The target is mitotic spindle assembly checkpoint protein MAD2B from Neoheterodontei.

Target sequence: MNTGEINKTAVGSDIFAEFLETSIHLILYNRLLYPPGVFERRKKYNVPVQMCLHPDVNGYISKVIGGVKDMVARGDVSMVTMVVLDQAQNPLERFVFELGKPTENERDDQYMFRLEDALRAFLLKLSVADSLLKPLPEDCSWAVHVHTRESTADKFIQTQSVQDFTWVPADEKQTTLRNASLLPLKTADTALLKMQMFVEESSLKDQT

Starting nanobody, numbered sequentially along the chain: EVQLVESGGGLVQAGGSLRLSCVASGIDLPLHLLAWYRQPPGNERDWVATIAADLTVYADSVKGRFTVSRDNAKNTLYLQMNSLEPEDTATYYCWDFDYDIWGQGTLVTVSS

Structure prediction before any mutation:
């Protein structure tokens, strides 16, 4: 008999997880980390997006998202980042999803449309960001890092592989960018989700 | 000072067309995300269309009938509305997503 109440934390974590998964696939497509032919066009929040169909990549993303969702639901996560690495494993770009705590005293039954508006805007800003970023070199790789609310860089964690989904400390070389340019994208503060998104771009990409 | 000013609203018969304009002043960023919203009488403000650089997206209720565009040289956002229906009656607002500012609105009334 508890069907009338909304668990804001569980709803917020579900929404963030779905948004983050969509964003990772879109970044992979926009930044050409995989050939365009392995993606299928989808629609999310009335925005055309792309979903990678490669089973290994999609399976890895799904496992990462499951872990992140659980950690966000517990309130443990301050930041999730997708880092793009060159062939020497130097970080070139970091797509940052910084989380805050939503306002607890708002009712979310009237403002659900505001959340969808914000999520649509985030996805569109990711596509705009692609036009502002310098091209990536050949053979880049990527990783997802999670930063806990314990507040230091030694709290970044990542999963090891598709077949070994344990969370281990991230490589500290990859959790910061040297001399990065900051490209702010969007901030939203809604009843269900408080988030800031930006991109850090390494100066290594544009030096001649 | 950053401002958005809508114009072009008025009374139009069902099946007609109307073009709204939103002039931006004090905005110097060509990659701003700009949108149209509408507020029907007595209702909440609803999303209509968004333009971000070359990307345009539409609410399902207006897709195929409305077209959003931007003239960067004039710092103006447009909404071309065709095949208007009485349900399109609303005050239409433009919104700059990056500054989080709204215009004053322009009223569109579609009579049957």
């Amino acid at each position: 008999m508890n069907t009338g109440e909304i668990n804001k934390t569980a709803v917020g974590s579900d929404i963030f997880a779905e948004f983050l998964e969509t964003s990772i696939h879109l970044i992979l497509y926009n930044r050409l980390l995989y050939p365009p032919g392995v993606f299928e066009r989808r629609k999310k929040y009335n925005v055309p997006v792309q979903m990678c169909l490669h089973p290994d990549v999609n399976g890895y993303i799904s496992k990462v998202i499951g872990g992140v969702k659980d950690m966000v639901a517990r309130g443990d996560v301050s930041m999730v980042t997708m880092v793009v690495l060159d062939q020497a494993q130097n970080p070139l770009e970091r797509f940052v999803f910084e989380l805050g705590k939503p306002t607890e005293n708002e009712r979310d039954d009237q403002y659900m449309f505001r959340l969808e508006d914000a999520l649509r805007a985030f996805l569109l800003k990711l596509s705009v960001a692609d036009s502002l970023l310098k091209p990536l070199p050949e053979d880049c790789s990527w990783a997802v890092h999670v930063h806990t609310r314990e507040s230091t860089a030694d709290k970044f964690i990542q999963t090891q592989s598709v077949q070994d989904f344990t969370w281990v400390p991230a490589d500290e070389k990859q959790t910061t960018l040297r001399n990065a340019s900051l490209l702010p994208l969007k901030t939203a503060d809604t009843a269900l989700l408080k988030m800031q998104m930006f991109v850090e771009e390494s100066s290594l990409k544009d030096q001649t | 000072e950053v401002q958005l000013v809508e114009s072009g609203g008025g009374l139009v018969q069902a099946g007609g067309s109307l073009r709204l304009s939103c002039v931006a002043s004090g905005i110097d960023l060509p990659l701003h995300l700009l949108a149209w919203y509408r507020q029907p009488p007595g209702n909440e403000r609803d999303w209509v269309a968004t333009i971000a650089a070359d990307l345009t997206v539409y609410a399902d209720s207006v897709k195929g009938r409305f077209t959003v565009s931007r003239d960067n040289a004039k710092n103006t956002l447009y909404l071309q509305m065709n095949s208007l229906e009485p349900e399109d009656t609303a005050t239409y607002y433009c919104w700059d997503f990056d500054y989080d500012i709204w215009g004053q609105g322009t009223l569109v009334t579609v009579s049957s």

All structures and binding effects here are computed, not measured.

Applied to the starting binder, L31M with F97I is predicted to be highly detrimental. L31 in CDR1 rests against target V128 and L132, and F97 in CDR3 against target A121 and K186. Both replacements are hydrophobic, yet the variant has no reliable pose, and neither can be blamed alone.

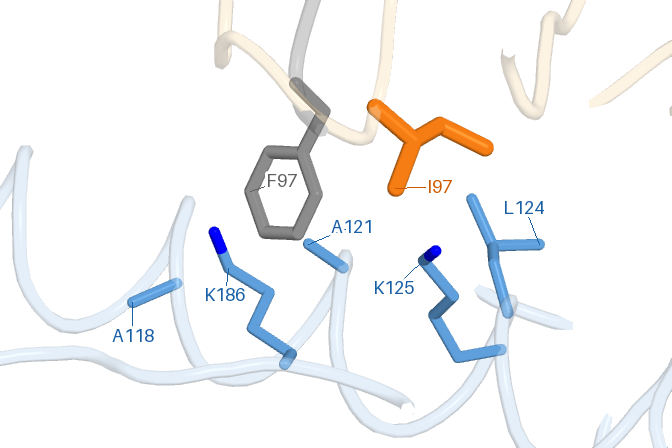
F97I beside target A121 and K186, with the old side chain gray, the new one orange and target residues blue. Only one of the repeated predictions is pictured each time, with dashes for its possible hydrogen bonds; some don't hold up in repeat predictions, and the text doesn't count them.

With P30E and A52L, predicted affinity seems higher than that of the starting design. A52 in CDR2 only grazes target L124 and V128, whereas leucine packs against both and K125, plausibly filling space along this helix. Position 30 makes no lasting contact either way, although its contribution is not isolated. Elsewhere, binder D100 gains target F113 and binder L31 loses target L132. This variant becomes the incumbent, the design on which further substitutions are made.

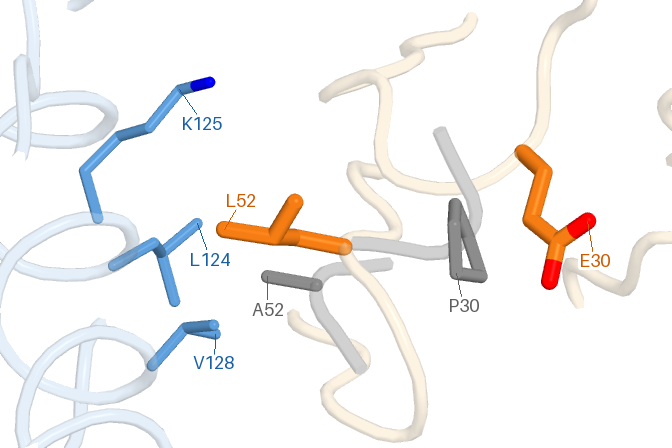
A52L and P30E, with target L124, K125 and V128.

The modelled affinity of the F97M, D98E variant sinks far below the incumbent's. F97 touches target F113, A121 and K186, while D98 forms a salt bridge with target K125. Hydrophobicity and charge are preserved, so the lack of a dependable pose may reflect side-chain shape or length.

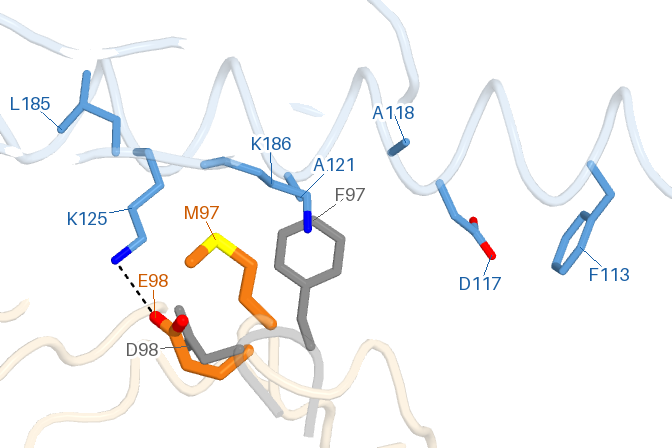
F97M and D98E near target F113, A121, K125 and K186.

V57A gives a binder expected to bind far more weakly than the incumbent. V57 in CDR2 lies against target N46 and L124. Alanine may be too small to span them, and the variant cannot be placed with confidence.

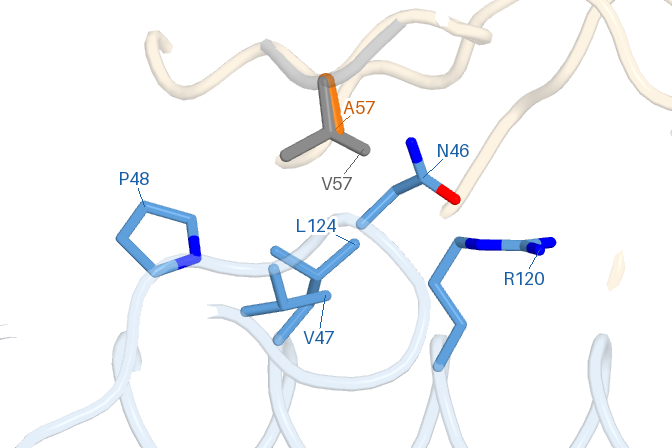
V57A overlaid on the earlier pose, near target N46 and L124.

For L33N with Y58I, the computed verdict is a greatly impaired binder. L33 nestles against target A121, L124 and K125, and Y58 hydrogen-bonds through its backbone to target N46. No convincing pose remains. Polar asparagine may suit the leucine's nonpolar site poorly, though isoleucine could also disturb the backbone at 58.

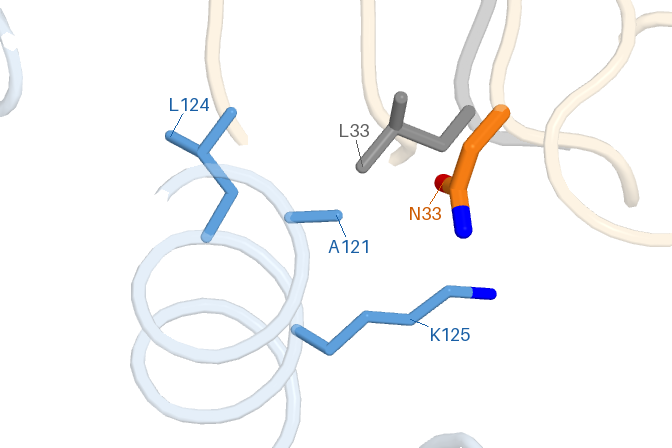
L33N overlaid on the earlier pose, near target A121, L124 and K125.

Together, L33F and L55Q are predicted to harm binding severely. L33 and L55 share target L124, with L55 also reaching V128, and the variant has no settled placement. An aromatic ring might crowd the helix, while glutamine might weaken its hydrophobic cover.

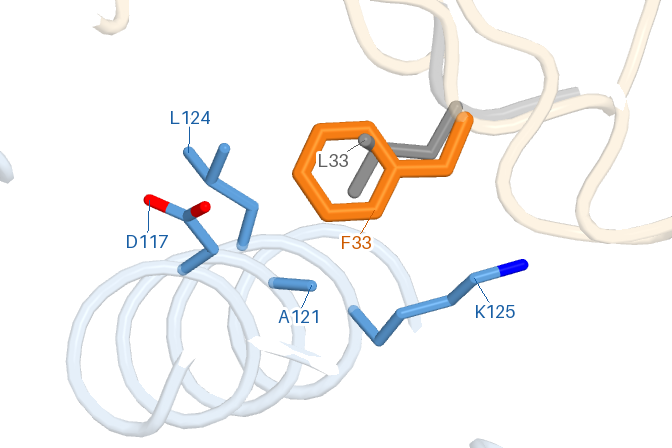
L33F overlaid on the earlier pose, near target A121, L124 and K125.

The T50I, D98N variant appears to have far lower predicted affinity than the incumbent. Isoleucine enlarges a residue already touching target L124, and asparagine removes the charge that pairs with target K125. Either could explain why the binding pose becomes uncertain.

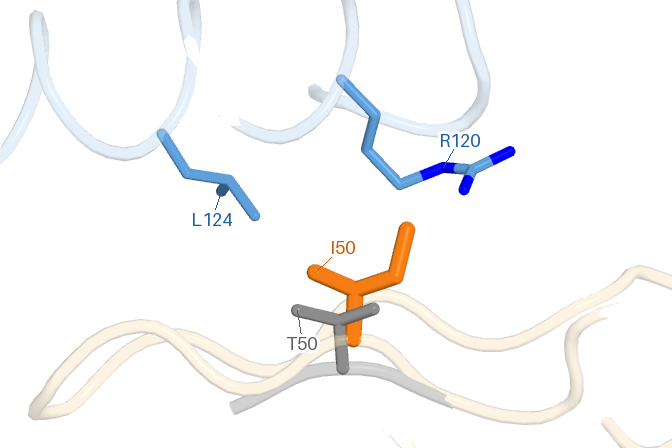
T50I overlaid on the earlier pose, near target R120 and L124.

With V57I, expected affinity falls far below the incumbent's. Just one extra methylene beside target N46 and L124 leaves no trustworthy pose. Since alanine also fares badly, this site seems to need something close to valine's size and shape.

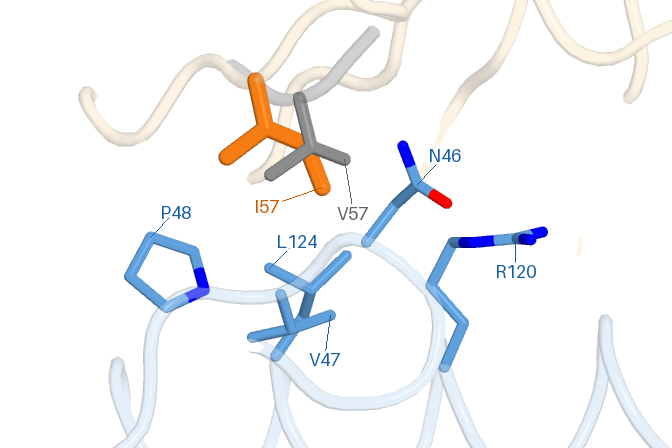
V57I among target N46, V47, P48, R120 and L124.

The variant carrying L52M and D100T is modelled as binding much more weakly than the incumbent. L52 contacts target L124, K125 and V128, and D100 meets target F113, but their replacements cannot be reliably located. Flexible methionine may fit less snugly than branched leucine, though the loss could equally come from position 100.

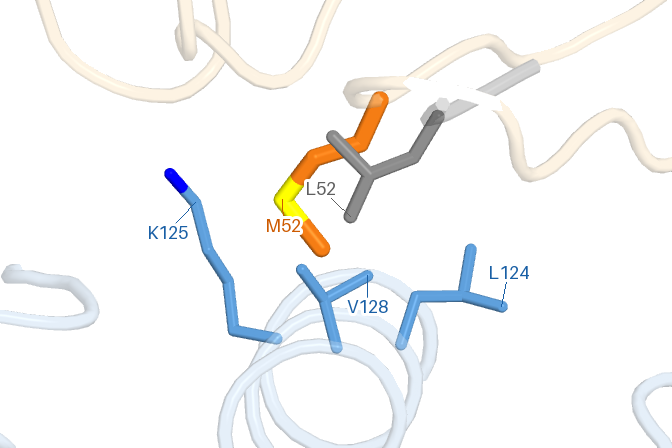
L52M beside target L124, K125 and V128.

For D98Y, the prediction is a severely impaired binder. The salt bridge to target K125 is no longer possible, and no clear pose emerges. This single substitution shows that position 98 matters, whether through the lost charge or the added bulk.

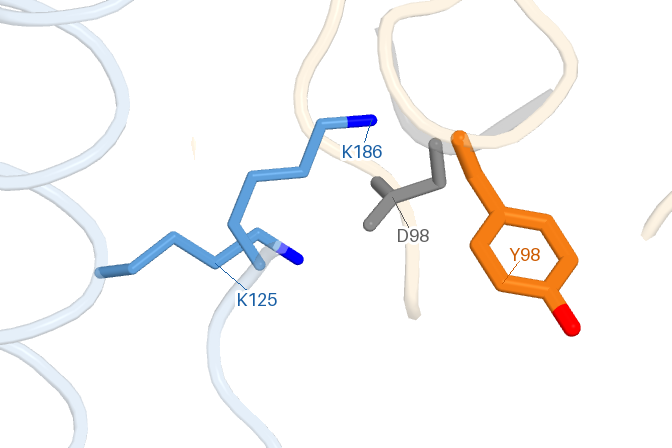
D98Y overlaid on the earlier pose, near target K125 and K186.

Applied to the incumbent, L52Y with D98E is predicted to be strongly detrimental. Both original residues engage target K125, one by packing and one by charge, and the variant's placement is unresolved. Tyrosine may be too large, or glutamate may carry its charge too far out.

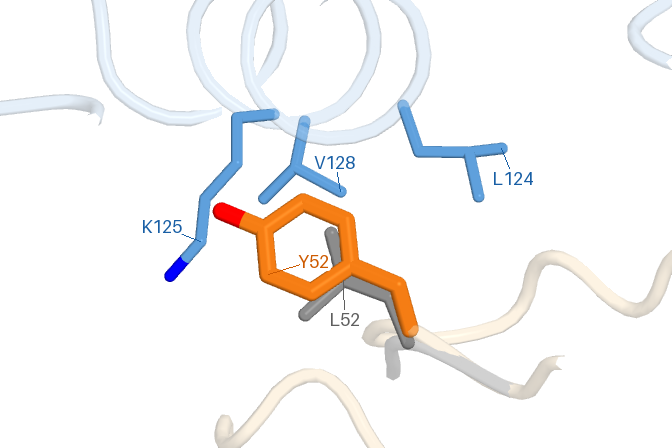
L52Y overlaid on the earlier pose, near target L124, K125 and V128.

Computed affinity looks far lower for L55D with D98L than for the incumbent. The pair puts a charge beside hydrophobic target L124 and V128 and takes one away from beside target K125. Both look like chemical mismatches, though there is no credible pose to confirm this.

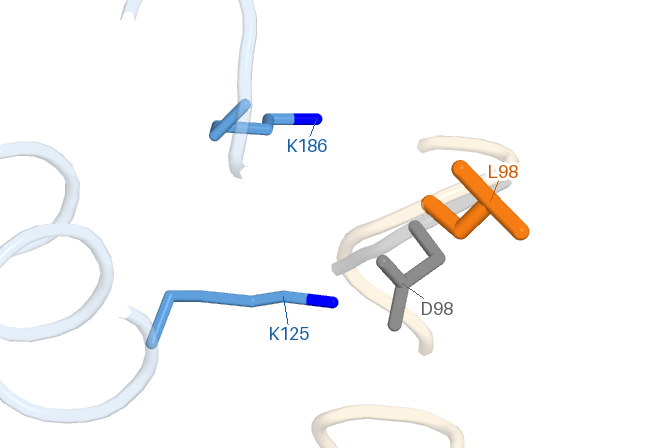
D98L overlaid on the earlier pose, near target K125 and K186.

The F97D variant's predicted affinity rises above the incumbent's. Phenylalanine's packing with target F113, A121 and K186 gives way to a salt bridge with K186, and binder D100 also loses target F113. Pairing with the lysine's charge apparently outweighs the lost packing. F97D joins P30E and A52L in the new incumbent.

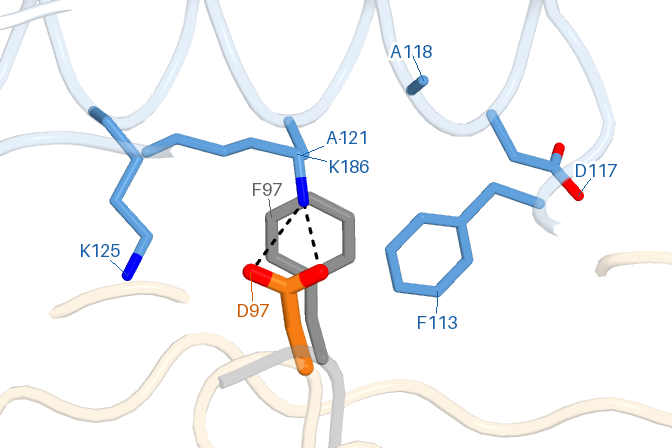
F97D near target F113, A121 and K186.

T50L yields a binder expected to bind more weakly than the incumbent. Leucine keeps target L124 and adds R120. Binder R45, D46 and W102 gain target Y111, R114 and F113 respectively, while binder Y37 and V57 lose packing with target D117 and R120. The larger side chain may shift the interface, but the contacts alone do not explain the decline.

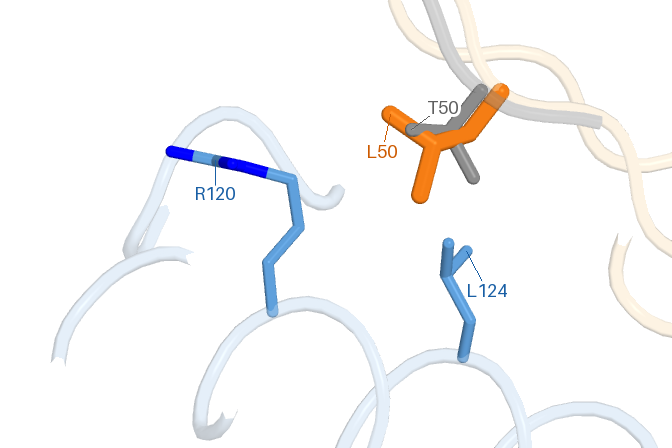
T50L beside target R120 and L124.

For A53G with L55N, the modelled verdict is an impaired binder. Glycine gives up alanine's light touch on target V128, and asparagine only brushes L124 and V128, where leucine sits firmly. Thinner coverage of this hydrophobic patch is a likely cause.

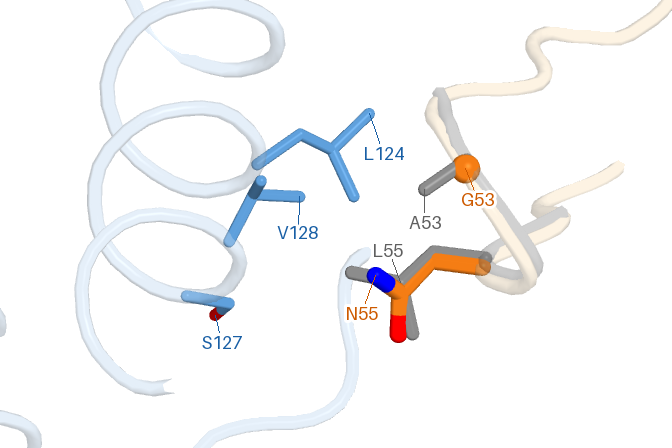
L55N and A53G near target L124, S127 and V128.

Combining T50K and A53M is predicted to damage binding greatly. T50 adjoins target L124 and A53 skims V128, but the variant finds no well-defined pose. Isoleucine, leucine and lysine at 50 all occur in losing variants, suggesting limited room, although only leucine is tested alone.

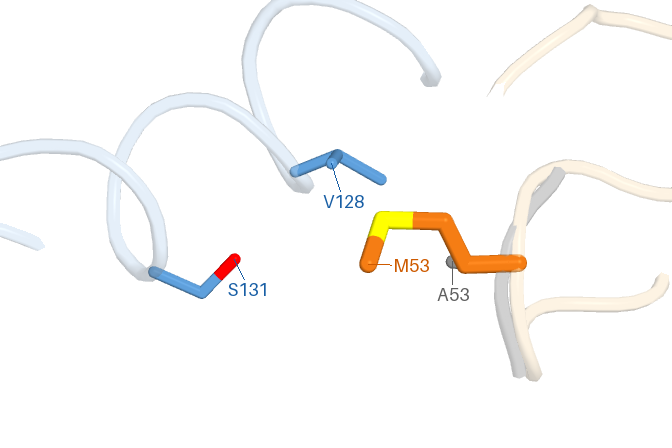
A53M overlaid on the earlier pose, near target V128 and S131.

With A53K and Y99N, computed affinity appears higher than the incumbent's. Lysine lies against target V128 and hydrogen-bonds to S131, a natural use of its nonpolar stem and polar tip. Position 99 has no persistent contact before or after, so K53 offers the visible explanation, without being isolated as the cause. Both substitutions are carried forward.

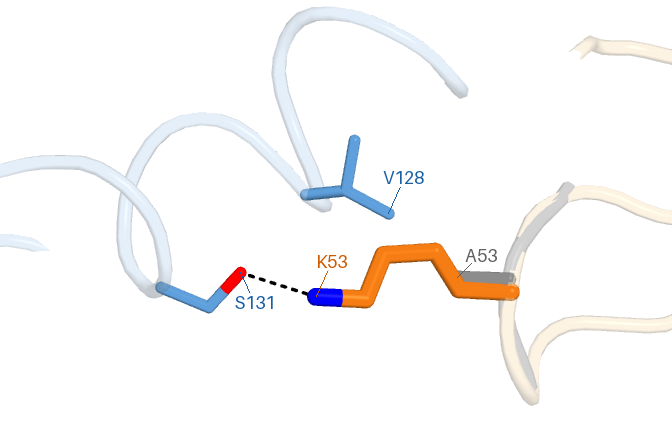
A53K beside target V128 and S131.

The D97Y variant's expected affinity drops far below the incumbent's. Tyrosine touches target A121 but forfeits the salt bridge with K186. Aspartate thus outperforms both aromatic residues tried here, which points to the value of its charge.

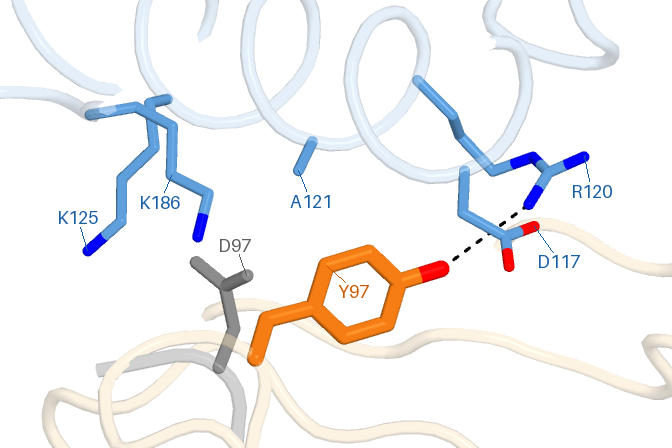
D97Y near target A121, K125 and K186.

The best design overall carries P30E, A52L, A53K, F97D and Y99N. It has a confidently modelled interface and is predicted to bind far better than the start.

Final sequence: EVQLVESGGGLVQAGGSLRLSCVASGIDLELHLLAWYRQPPGNERDWVATILKDLTVYADSVKGRFTVSRDNAKNTLYLQMNSLEPEDTATYYCWDDDNDIWGQGTLVTVSS

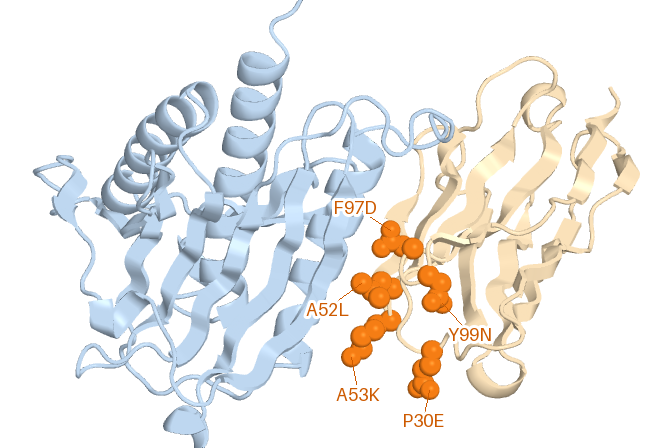
The final complex, with the target pale blue, the binder pale orange and side chains that differ from the start as orange spheres.

The predictions favor a binder that covers the target helix at A121, L124, K125 and V128 with leucines at 33, 52 and 55, flanked by a compact threonine at 50 and a lysine at 53 that reaches target S131. They also favor aspartates at 97 and 98, paired with target K186 and K125. In the final model, binder D100 adds a salt bridge to target R107 and binder W95 meets target F113.

Around target N46, the preferred design keeps valine at 57, the Y58 backbone hydrogen bond, and framework W47 and D60, while framework Y37 holds target D117. These framework positions are untested by substitution.

The predictions argue against resizing V57, enlarging T50, or putting aromatic rings at 97 or 98. Paired substitutions suggest, less firmly, avoiding polar replacements for L33 and L55, aromatic rings at 33 and 52, and even conservative changes to D98.